The target is HicA, the toxin of a bacterial toxin-antitoxin pair.

Target sequence: MHVVARIDKTVAAMRNAPQNISYNDLHSVCVHFFGEPRQSGTSHAVFKTPWPGDPRVNIQKSKGGKAKPYQVRQVLKAIDKLNEEQT

Starting binder, a 91-residue helical miniprotein: MSFEERIEKLFDELLEKLKGNAELYENVSDVFELFKELIGEESMEEALLTIASQAKALIDATEDPKEKAALKEFRANVREIREEAIAAAAQ

Folding the sequences together gives this model.
């Protein structure tokens, strides 16, 4: 399975069950779409977007290695906006 | 009161309203910690754009109408302070 196909599978899982997404999977998706992050503090990864405003992409590792569901949803909105602007 | 102190007061007031929802309280507390880190790394205007974006994401994820309204009020106040910070930087 190619890296792009794995990313597509993870994005599909994010849409279906955002509460069940690992931080590492969310981080990999963000790196794929937005590039390498800046780390802020001990737990935050801050990504750049090609637009000046909303949505921003900021993710945080939480207990148990899971992503925060609200951030998973926020990342999905950013991916959707990115795809709209590339069409 | 400084822009930083005004934002900290908004976070404190929001957290008080959210004491009954442990998950939302924790998420807002984490955004507060993010704010404290960002102001050491970015302009106030950029930090507040990020905070307002996280507030929007929390609003969208929140179903309880009282909690949703508190988050909306917080975001609106953050955006007002951001506009003041932009105006102050332009002088």
């Amino acid at each position: 399975m190619h890296v792009v196909a794995r990313i597509d599978k993870t994005v599909a899982a994010m849409r279906n069950a955002p509460q069940n997404i690992s931080y590492n999977d969310l981080h990999s998706v963000c790196v794929h779409f937005f590039g390498e992050p800046r780390q802020s503090g001990t737990s935050h990864a801050v990504f750049k977007t090609p637009w000046p405003g909303d949505p921003r992409v900021n993710i945080q590792k939480s207990k148990g290695g899971k992503a925060k569901p609200y951030q998973v949803r926020q990342v999905l909105k950013a991916i959707d906006k990115l795809n709209e602007e590339q069409t | 009161m400084s822009f930083e102190e005004r934002i900290e007061k908004l976070f404190d007031e929001l957290l008080e309203k959210l004491k009954g929802n442990a998950e939302l309280y924790e998420n807002v507390s984490d955004v507060f910690e993010l704010f404290k880190e960002l102001i050491g790394e970015e302009s106030m205007e950029e930090a507040l754009l990020t905070i307002a974006s996280q507030a929007k994401a929390l609003i969208d994820a929140t179903e309880d109408p009282k909690e949703k309204a508190a988050l909306k009020e917080f975001r609106a106040n953050v955006r007002e302070i951001r506009e003041e910070a932009i105006a102050a930087a332009a002088q």

The target's site spans strands (including Arg38, His44, Asn58 and Gln60), loops (including Asp54, Arg56 and Lys68) and a helical stretch (including Tyr70, Gln74 and Lys77). All structures and binding outcomes here are computed predictions, not measurements. Each trial mutates the binder and is compared with the baseline, the best design so far.

## Trial 1: positions 34, 38 and 58

Q: Judge the L34V, L38F, L58Y variant: does predicted binding drop?

A: Yes, it drops sharply. In the baseline, binder Leu34 rests against target His44, Leu38 grazes target Arg38 and Ser40, and Leu58 meets target Tyr70. Shortening one leucine and making two aromatic may spoil the fit, but the variant cannot be placed reliably, so its contacts are unknown. The baseline stays.

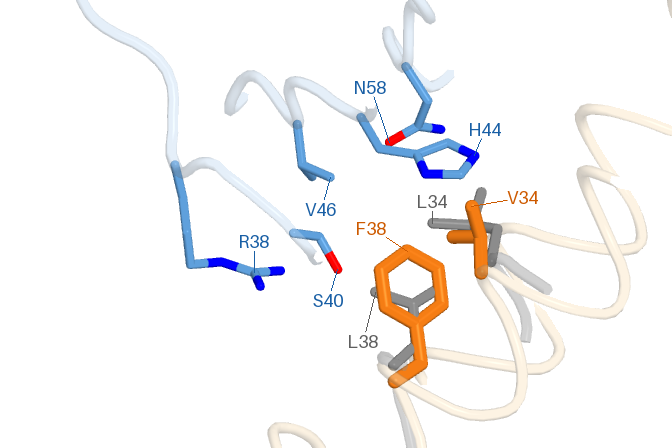
L34V and L38F, laid onto the earlier design's pose near target Arg38 and His44, with old side chains gray, new ones orange and target residues blue. Only one of the repeated predictions is pictured each time, with dashes for its possible hydrogen bonds; the discussion ignores those that don't recur across predictions.

## Trial 2: positions 31, 41 and 69

Q: Is the V31L, E41L, A69K variant predicted to bind less well than the baseline?

A: No, it binds better in the model and becomes the baseline. On helix 2, Glu41 gives up a salt bridge to target Arg38 and a hydrogen bond to target Ser40, while Leu41 simply leans on Ser40. Leu31 loses valine's faint touch on target Tyr70, and position 69 stays off the interface. That salt bridge seems dispensable, though the contacts do not explain the gain.

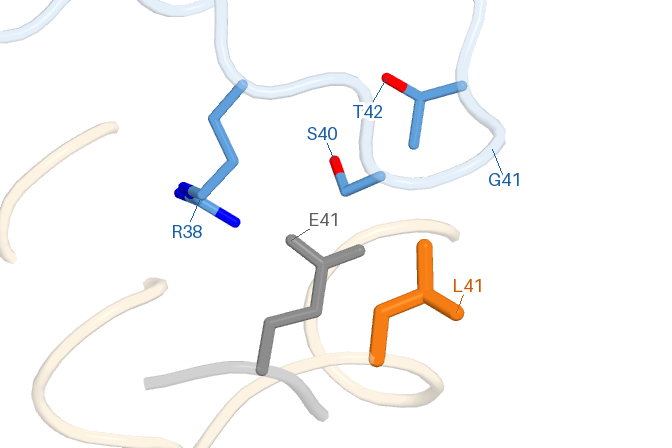
E41L beside target Arg38 and Ser40.

## Trial 3: positions 23, 26 and 38

Q: Give a verdict on E23Y, E26D, L38Q: tighter, looser or the same predicted binding?

A: Looser, so the baseline stands. All three are marginal contacts on helix 2. Tyr23 brushes target Tyr70 as well as Pro69, the shorter Asp26 no longer reaches target Lys68, and Gln38 skims target Gln39 where leucine skimmed Ser40. Such small changes leave the cause unclear.

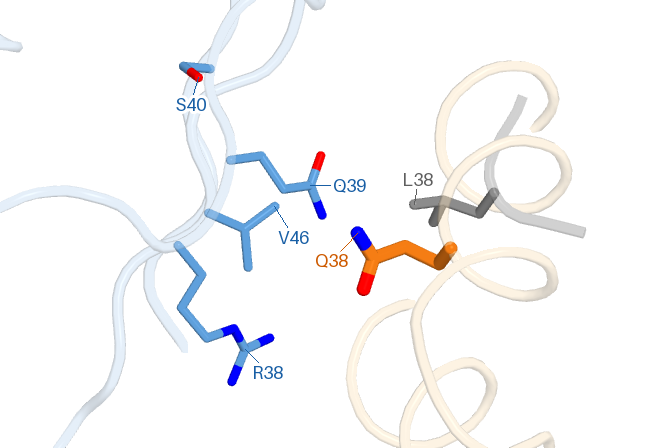
L38Q near target Gln39 and Ser40.

## Trial 4: positions 17, 47 and 83

Q: Tell me whether the K17E, A47T, E83R variant gains or loses predicted affinity.

A: It gains, and all three mutations are carried forward. These positions, on helices 1, 3 and 4, make no lasting contact with HicA before or after. Elsewhere, binder Leu41 now lies against target Gln39, and binder Glu42 hydrogen-bonds to it. The benefit may be indirect, through how the helices settle.

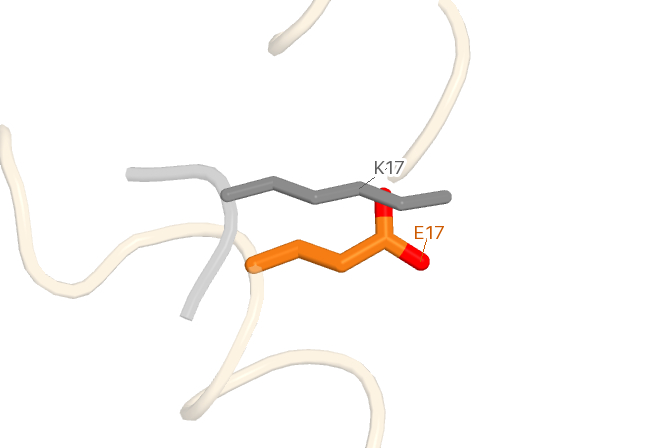
K17E, with no target residue close enough to be drawn.

## Trial 5: positions 27, 30, 33 and 60

Q: Judge N27L, D30H, E33T, D60W: does predicted binding drop?

A: Yes, steeply, and the baseline is kept. Binder Asn27 had hydrogen-bonded to target Lys68, Asp30 and Asp60 had formed salt bridges with target Lys68 and Lys77, and Glu33 had grazed target Ser43. No trustworthy pose emerges for the variant. Stripping both lysines of their acidic partners is a plausible cause.

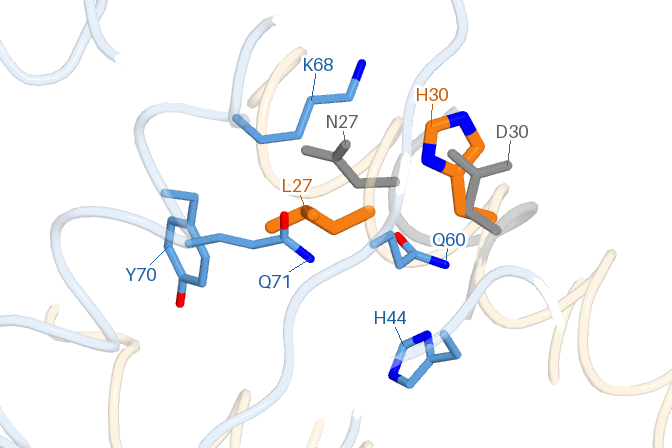
D30H and N27L near target Gln60, Lys68 and Tyr70.

## Trial 6: positions 23, 41, 42 and 57

Q: Is the E23L, L41T, E42V, A57P variant expected to bind less well than the baseline?

A: Yes, far less well, and it is set aside. In the binder's loop, Val42 touches target Gln39 but loses glutamate's hydrogen bond to it and salt bridge to target Arg38. Leu23 and Thr41 lose touch with HicA. Pro57 keeps alanine's contacts with target Tyr70 and Gln74, but proline lacks a backbone NH and may distort helix 3.

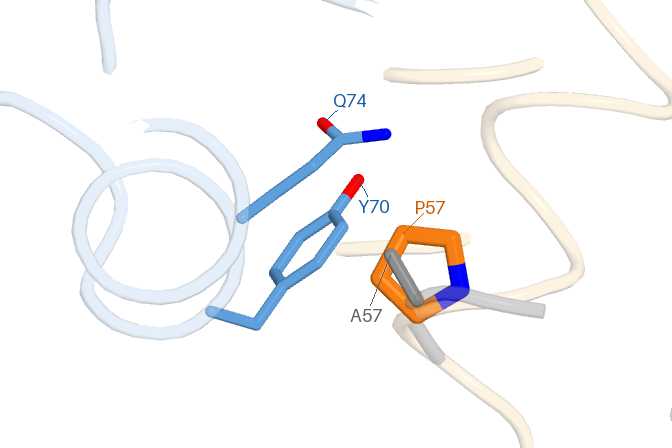
A57P beside target Tyr70 and Gln74.

## Trial 7: positions 26, 33, 49 and 57

Q: Give a verdict on E26L, E33Q, L49Y, A57I: tighter, looser or the same in the prediction?

A: Much looser, so nothing is kept. Binder Glu26 and Glu33 had only skimmed the target, whereas Leu49 lay against target Arg56 and Ala57 against target Tyr70 and Gln74. Bulkier side chains could crowd these helix 3 contacts, but without a dependable pose this remains a guess.

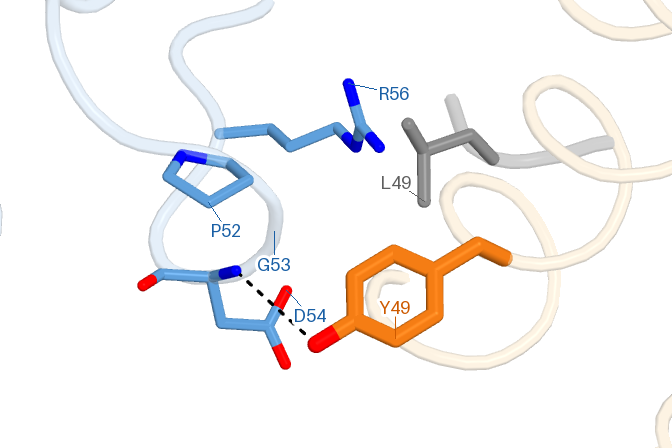
L49Y near target Asp54 and Arg56.

## Trial 8: positions 3, 39, 41 and 70

Q: Tell me whether F3Y, I39K, L41A, A70E gains or loses predicted affinity.

A: It gains, making this the new baseline. Binder positions 3, 39 and 70 stay off the interface, and Ala41 only grazes target Gln39, where leucine lay firmly. Along helix 2, Asp30's backbone now hydrogen-bonds to target Gln60, Leu34 reaches that same residue, and Glu37 bonds to target His44 while leaving Thr42 and Ser43. The same shifts accompany the loss in trial 6, so they cannot alone explain the gain.

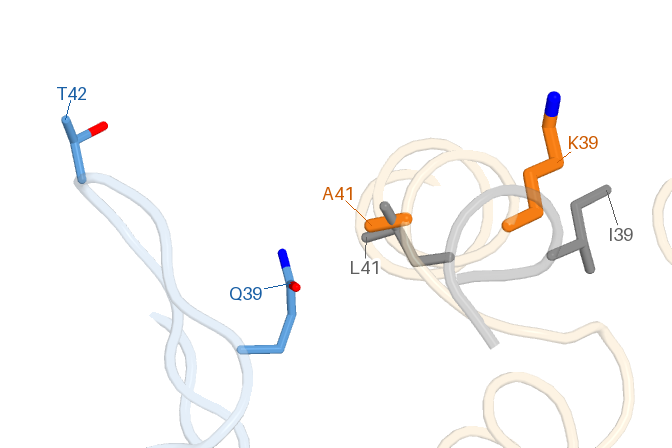
L41A and I39K near target Gln39 and Thr42.

## Trial 9: positions 31, 34 and 56

Q: Judge L31S, L34Y, K56R: does predicted binding drop?

A: Yes, heavily, and the baseline remains. Binder Tyr34 keeps leucine's contact with target His44 but trades Gln60 for Val46, and Ser31 loses a light touch on target Gln60. Binder Arg56 adds a salt bridge to target Asp54, which lysine merely leaned on. That bridge does not rescue the variant, perhaps because helix 2 fits less well.

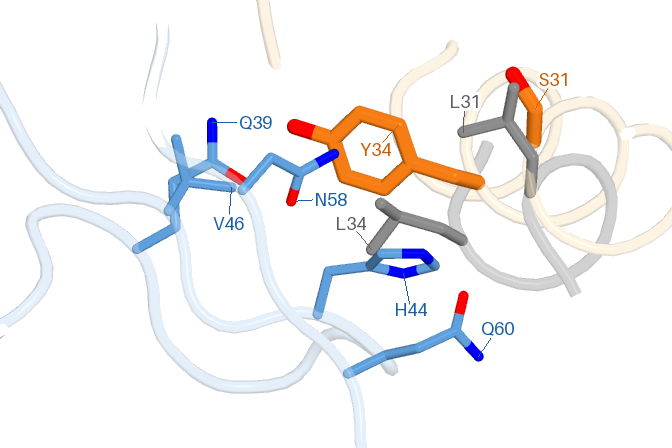
L34Y and L31S near target His44, Val46 and Gln60.

## Trial 10: positions 42, 49 and 60

Q: Is the E42Y, L49Q, D60Y variant predicted to bind less well than the baseline?

A: Yes, much less well, so it is dropped. Binder Tyr42 lies against target Arg38 and Tyr60 brushes target Lys77, where both acids had formed salt bridges. Gln49 weakens leucine's contact with target Arg56. Neutral rings apparently substitute poorly for charged partners here.

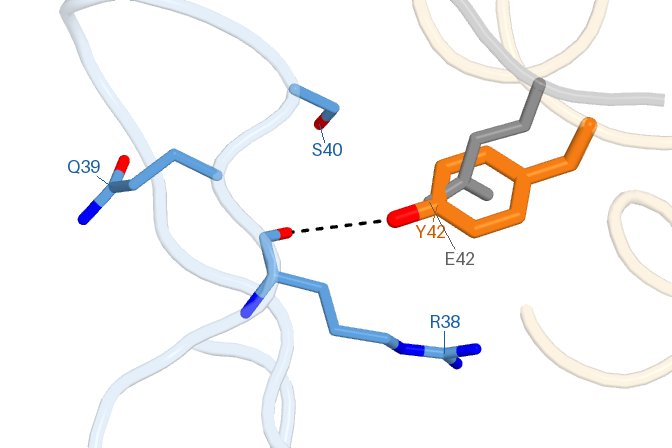
E42Y near target Arg38 and Gln39.

## Trial 11: positions 37, 38 and 57

Q: Give a verdict on E37R, L38M, A57S: tighter, looser or the same predicted binding?

A: Looser, and the baseline holds. Binder Arg37 touches target His44 without glutamate's hydrogen bond, and Met38 only skims target Gln39 and Val46, where leucine sat snugly. Ser57 adds a hydrogen bond to target Gln74, which may be outweighed by the losses on helix 2.

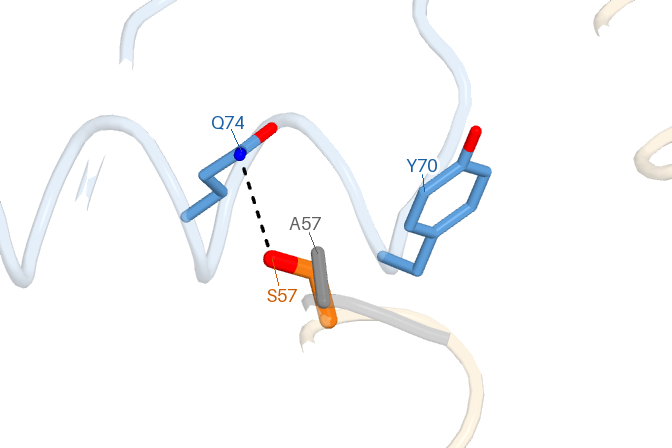
A57S beside target Tyr70 and Gln74.

## Trial 12: positions 42, 54 and 56

Q: Tell me whether E42L, Q54P, K56N gains or loses predicted affinity.

A: It loses a great deal and is not kept. Binder Gln54 had hydrogen-bonded to target Gln74 and to both the backbone and side chain of target Asn58. Proline hardly reaches them and may kink helix 3. Leu42 also forfeits the salt bridge to target Arg38, while Asn56 gains a hydrogen bond to target Asp54.

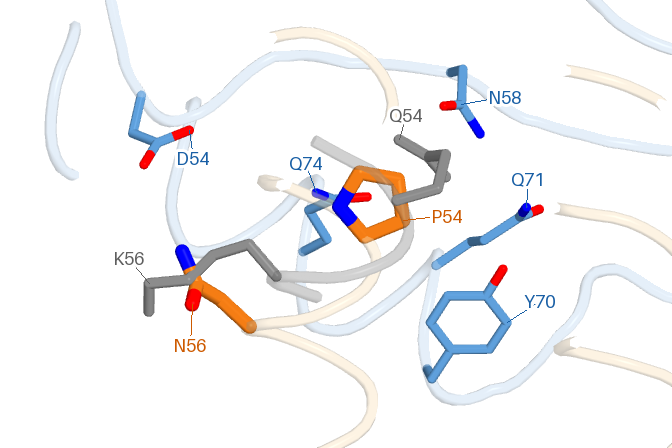
Q54P and K56N near target Asp54, Asn58 and Gln74.

## Trial 13: positions 23, 27, 54 and 60

Q: Judge E23A, N27R, Q54M, D60S: does predicted binding drop?

A: Yes, sharply, leaving the baseline in place. Binder Glu23 had only brushed target Pro69, but Arg27 puts a positive charge where asparagine bonded to target Lys68, Met54 lacks glutamine's hydrogen-bonding amide, and Ser60 removes the charge facing target Lys77. Any of these could matter, and the pose is too uncertain to say which.

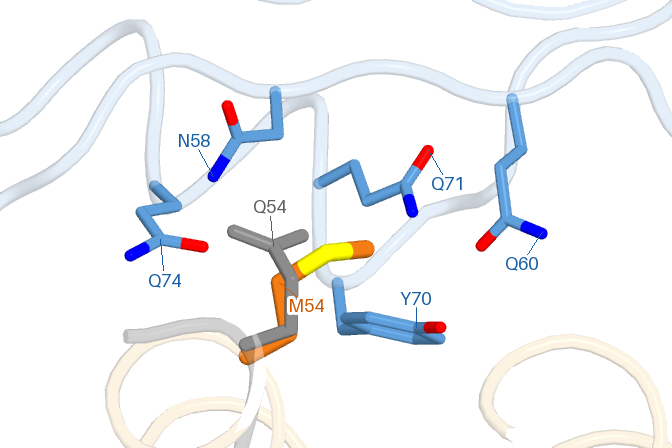
Q54M near target Asn58 and Gln74.

## Trial 14: positions 49, 72 and 85

Q: Is the L49A, K72E, A85V variant expected to bind less well than the baseline?

A: No, about as well, so the baseline is unchanged. Binder Ala49 retains only a slight touch on target Arg56, while binder Glu46 gains a salt bridge to that arginine, possibly compensating. Positions 72 and 85, on helix 4, remain off the interface. Leucine's bulk at 49 appears optional.

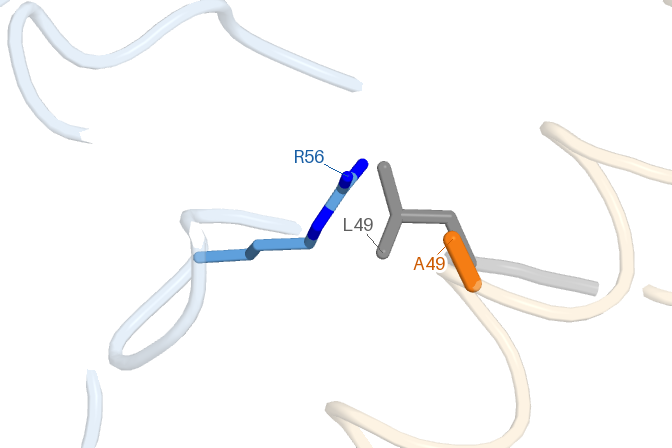
L49A beside target Arg56.

## Trial 15: positions 31, 37 and 60

Q: Give a verdict on L31I, E37Q, D60S: tighter, looser or the same in the prediction?

A: Far looser, and it is discarded. Binder Gln37 preserves the hydrogen bond to target His44, and Ile31 grazes target Tyr70 instead of Gln60. Ser60 reduces the salt bridge with target Lys77 to a hydrogen bond. Lost charge may be responsible, although binder Leu34 and Leu38 also lose contacts.

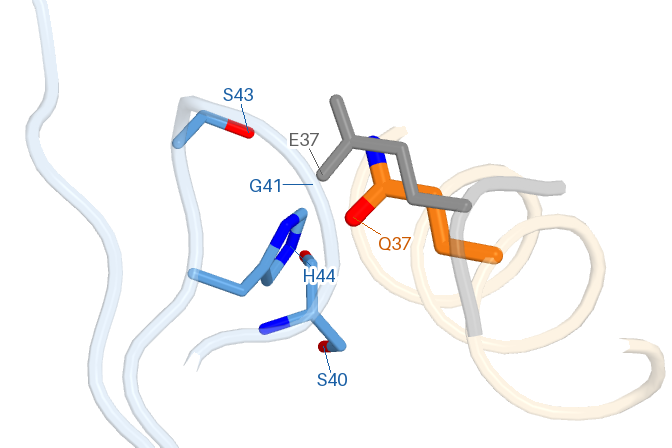
E37Q near target Ser43 and His44.

## Trial 16: positions 30, 42 and 57

Q: Tell me whether D30E, E42S, A57S gains or loses predicted affinity.

A: It loses heavily, so the baseline stays. The longer binder Glu30 keeps the salt bridge to target Lys68 but loses the backbone hydrogen bond to target Gln60. Ser42 lets go of target Arg38 and Gln39. Ser57 again bonds to target Gln74, apparently too little to offset these losses.

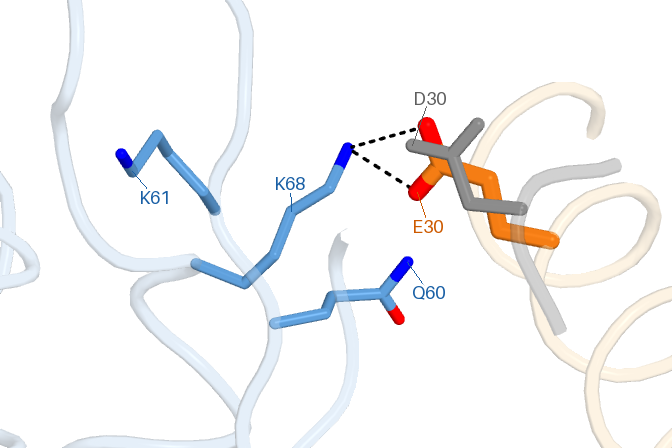
D30E near target Gln60 and Lys68.

## The resulting design

The best design is the trial 8 variant, predicted to bind far better than the start, with a confidently modelled interface. It carries F3Y, K17E, V31L, I39K, E41A, A47T, A69K, A70E and E83R.

Final sequence: MSYEERIEKLFDELLEELKGNAELYENVSDLFELFKELKGAESMEETLLTIASQAKALIDATEDPKEKKELKEFRANVREIRREAIAAAAQ

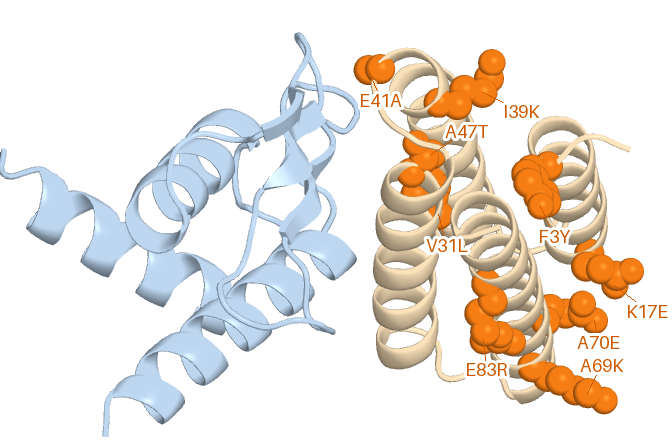
The whole final complex, with the target pale blue, the binder pale orange and side chains that differ from the start as orange spheres.

## What HicA wants from a binder

The predictions favor preserving the central contacts on helices 2 and 3, since the gains come from mutations at the rim or off the interface. Mutations always come in groups, so each position's preference is an inference.

Acidic binder side chains suit this largely basic site: Asp30 for target Lys68, Glu42 and Glu46 for Arg38, and Asp60 for Lys77. Every variant replacing Asp30, Glu42 or Asp60 is predicted to bind far worse. Conversely, binder Arg75 pairs with target Asp54.

The favored hydrogen-bonding partners are binder Asn27 for target Lys68, Glu37 for His44, and Ser53 and Gln54 for Asn58, with Gln54 also reaching Gln74. Leucine suits binder positions 34, 38 and 58, against target His44 and Gln60, Gln39 and Val46, and Tyr70 respectively. A small alanine suits position 57, and alanine is also tolerated at 41 and 49.

The predictions argue against neutralizing the key acids, putting proline in helix 3, swapping interface leucines for aromatic rings, or accepting a new polar bond at the expense of the existing fit.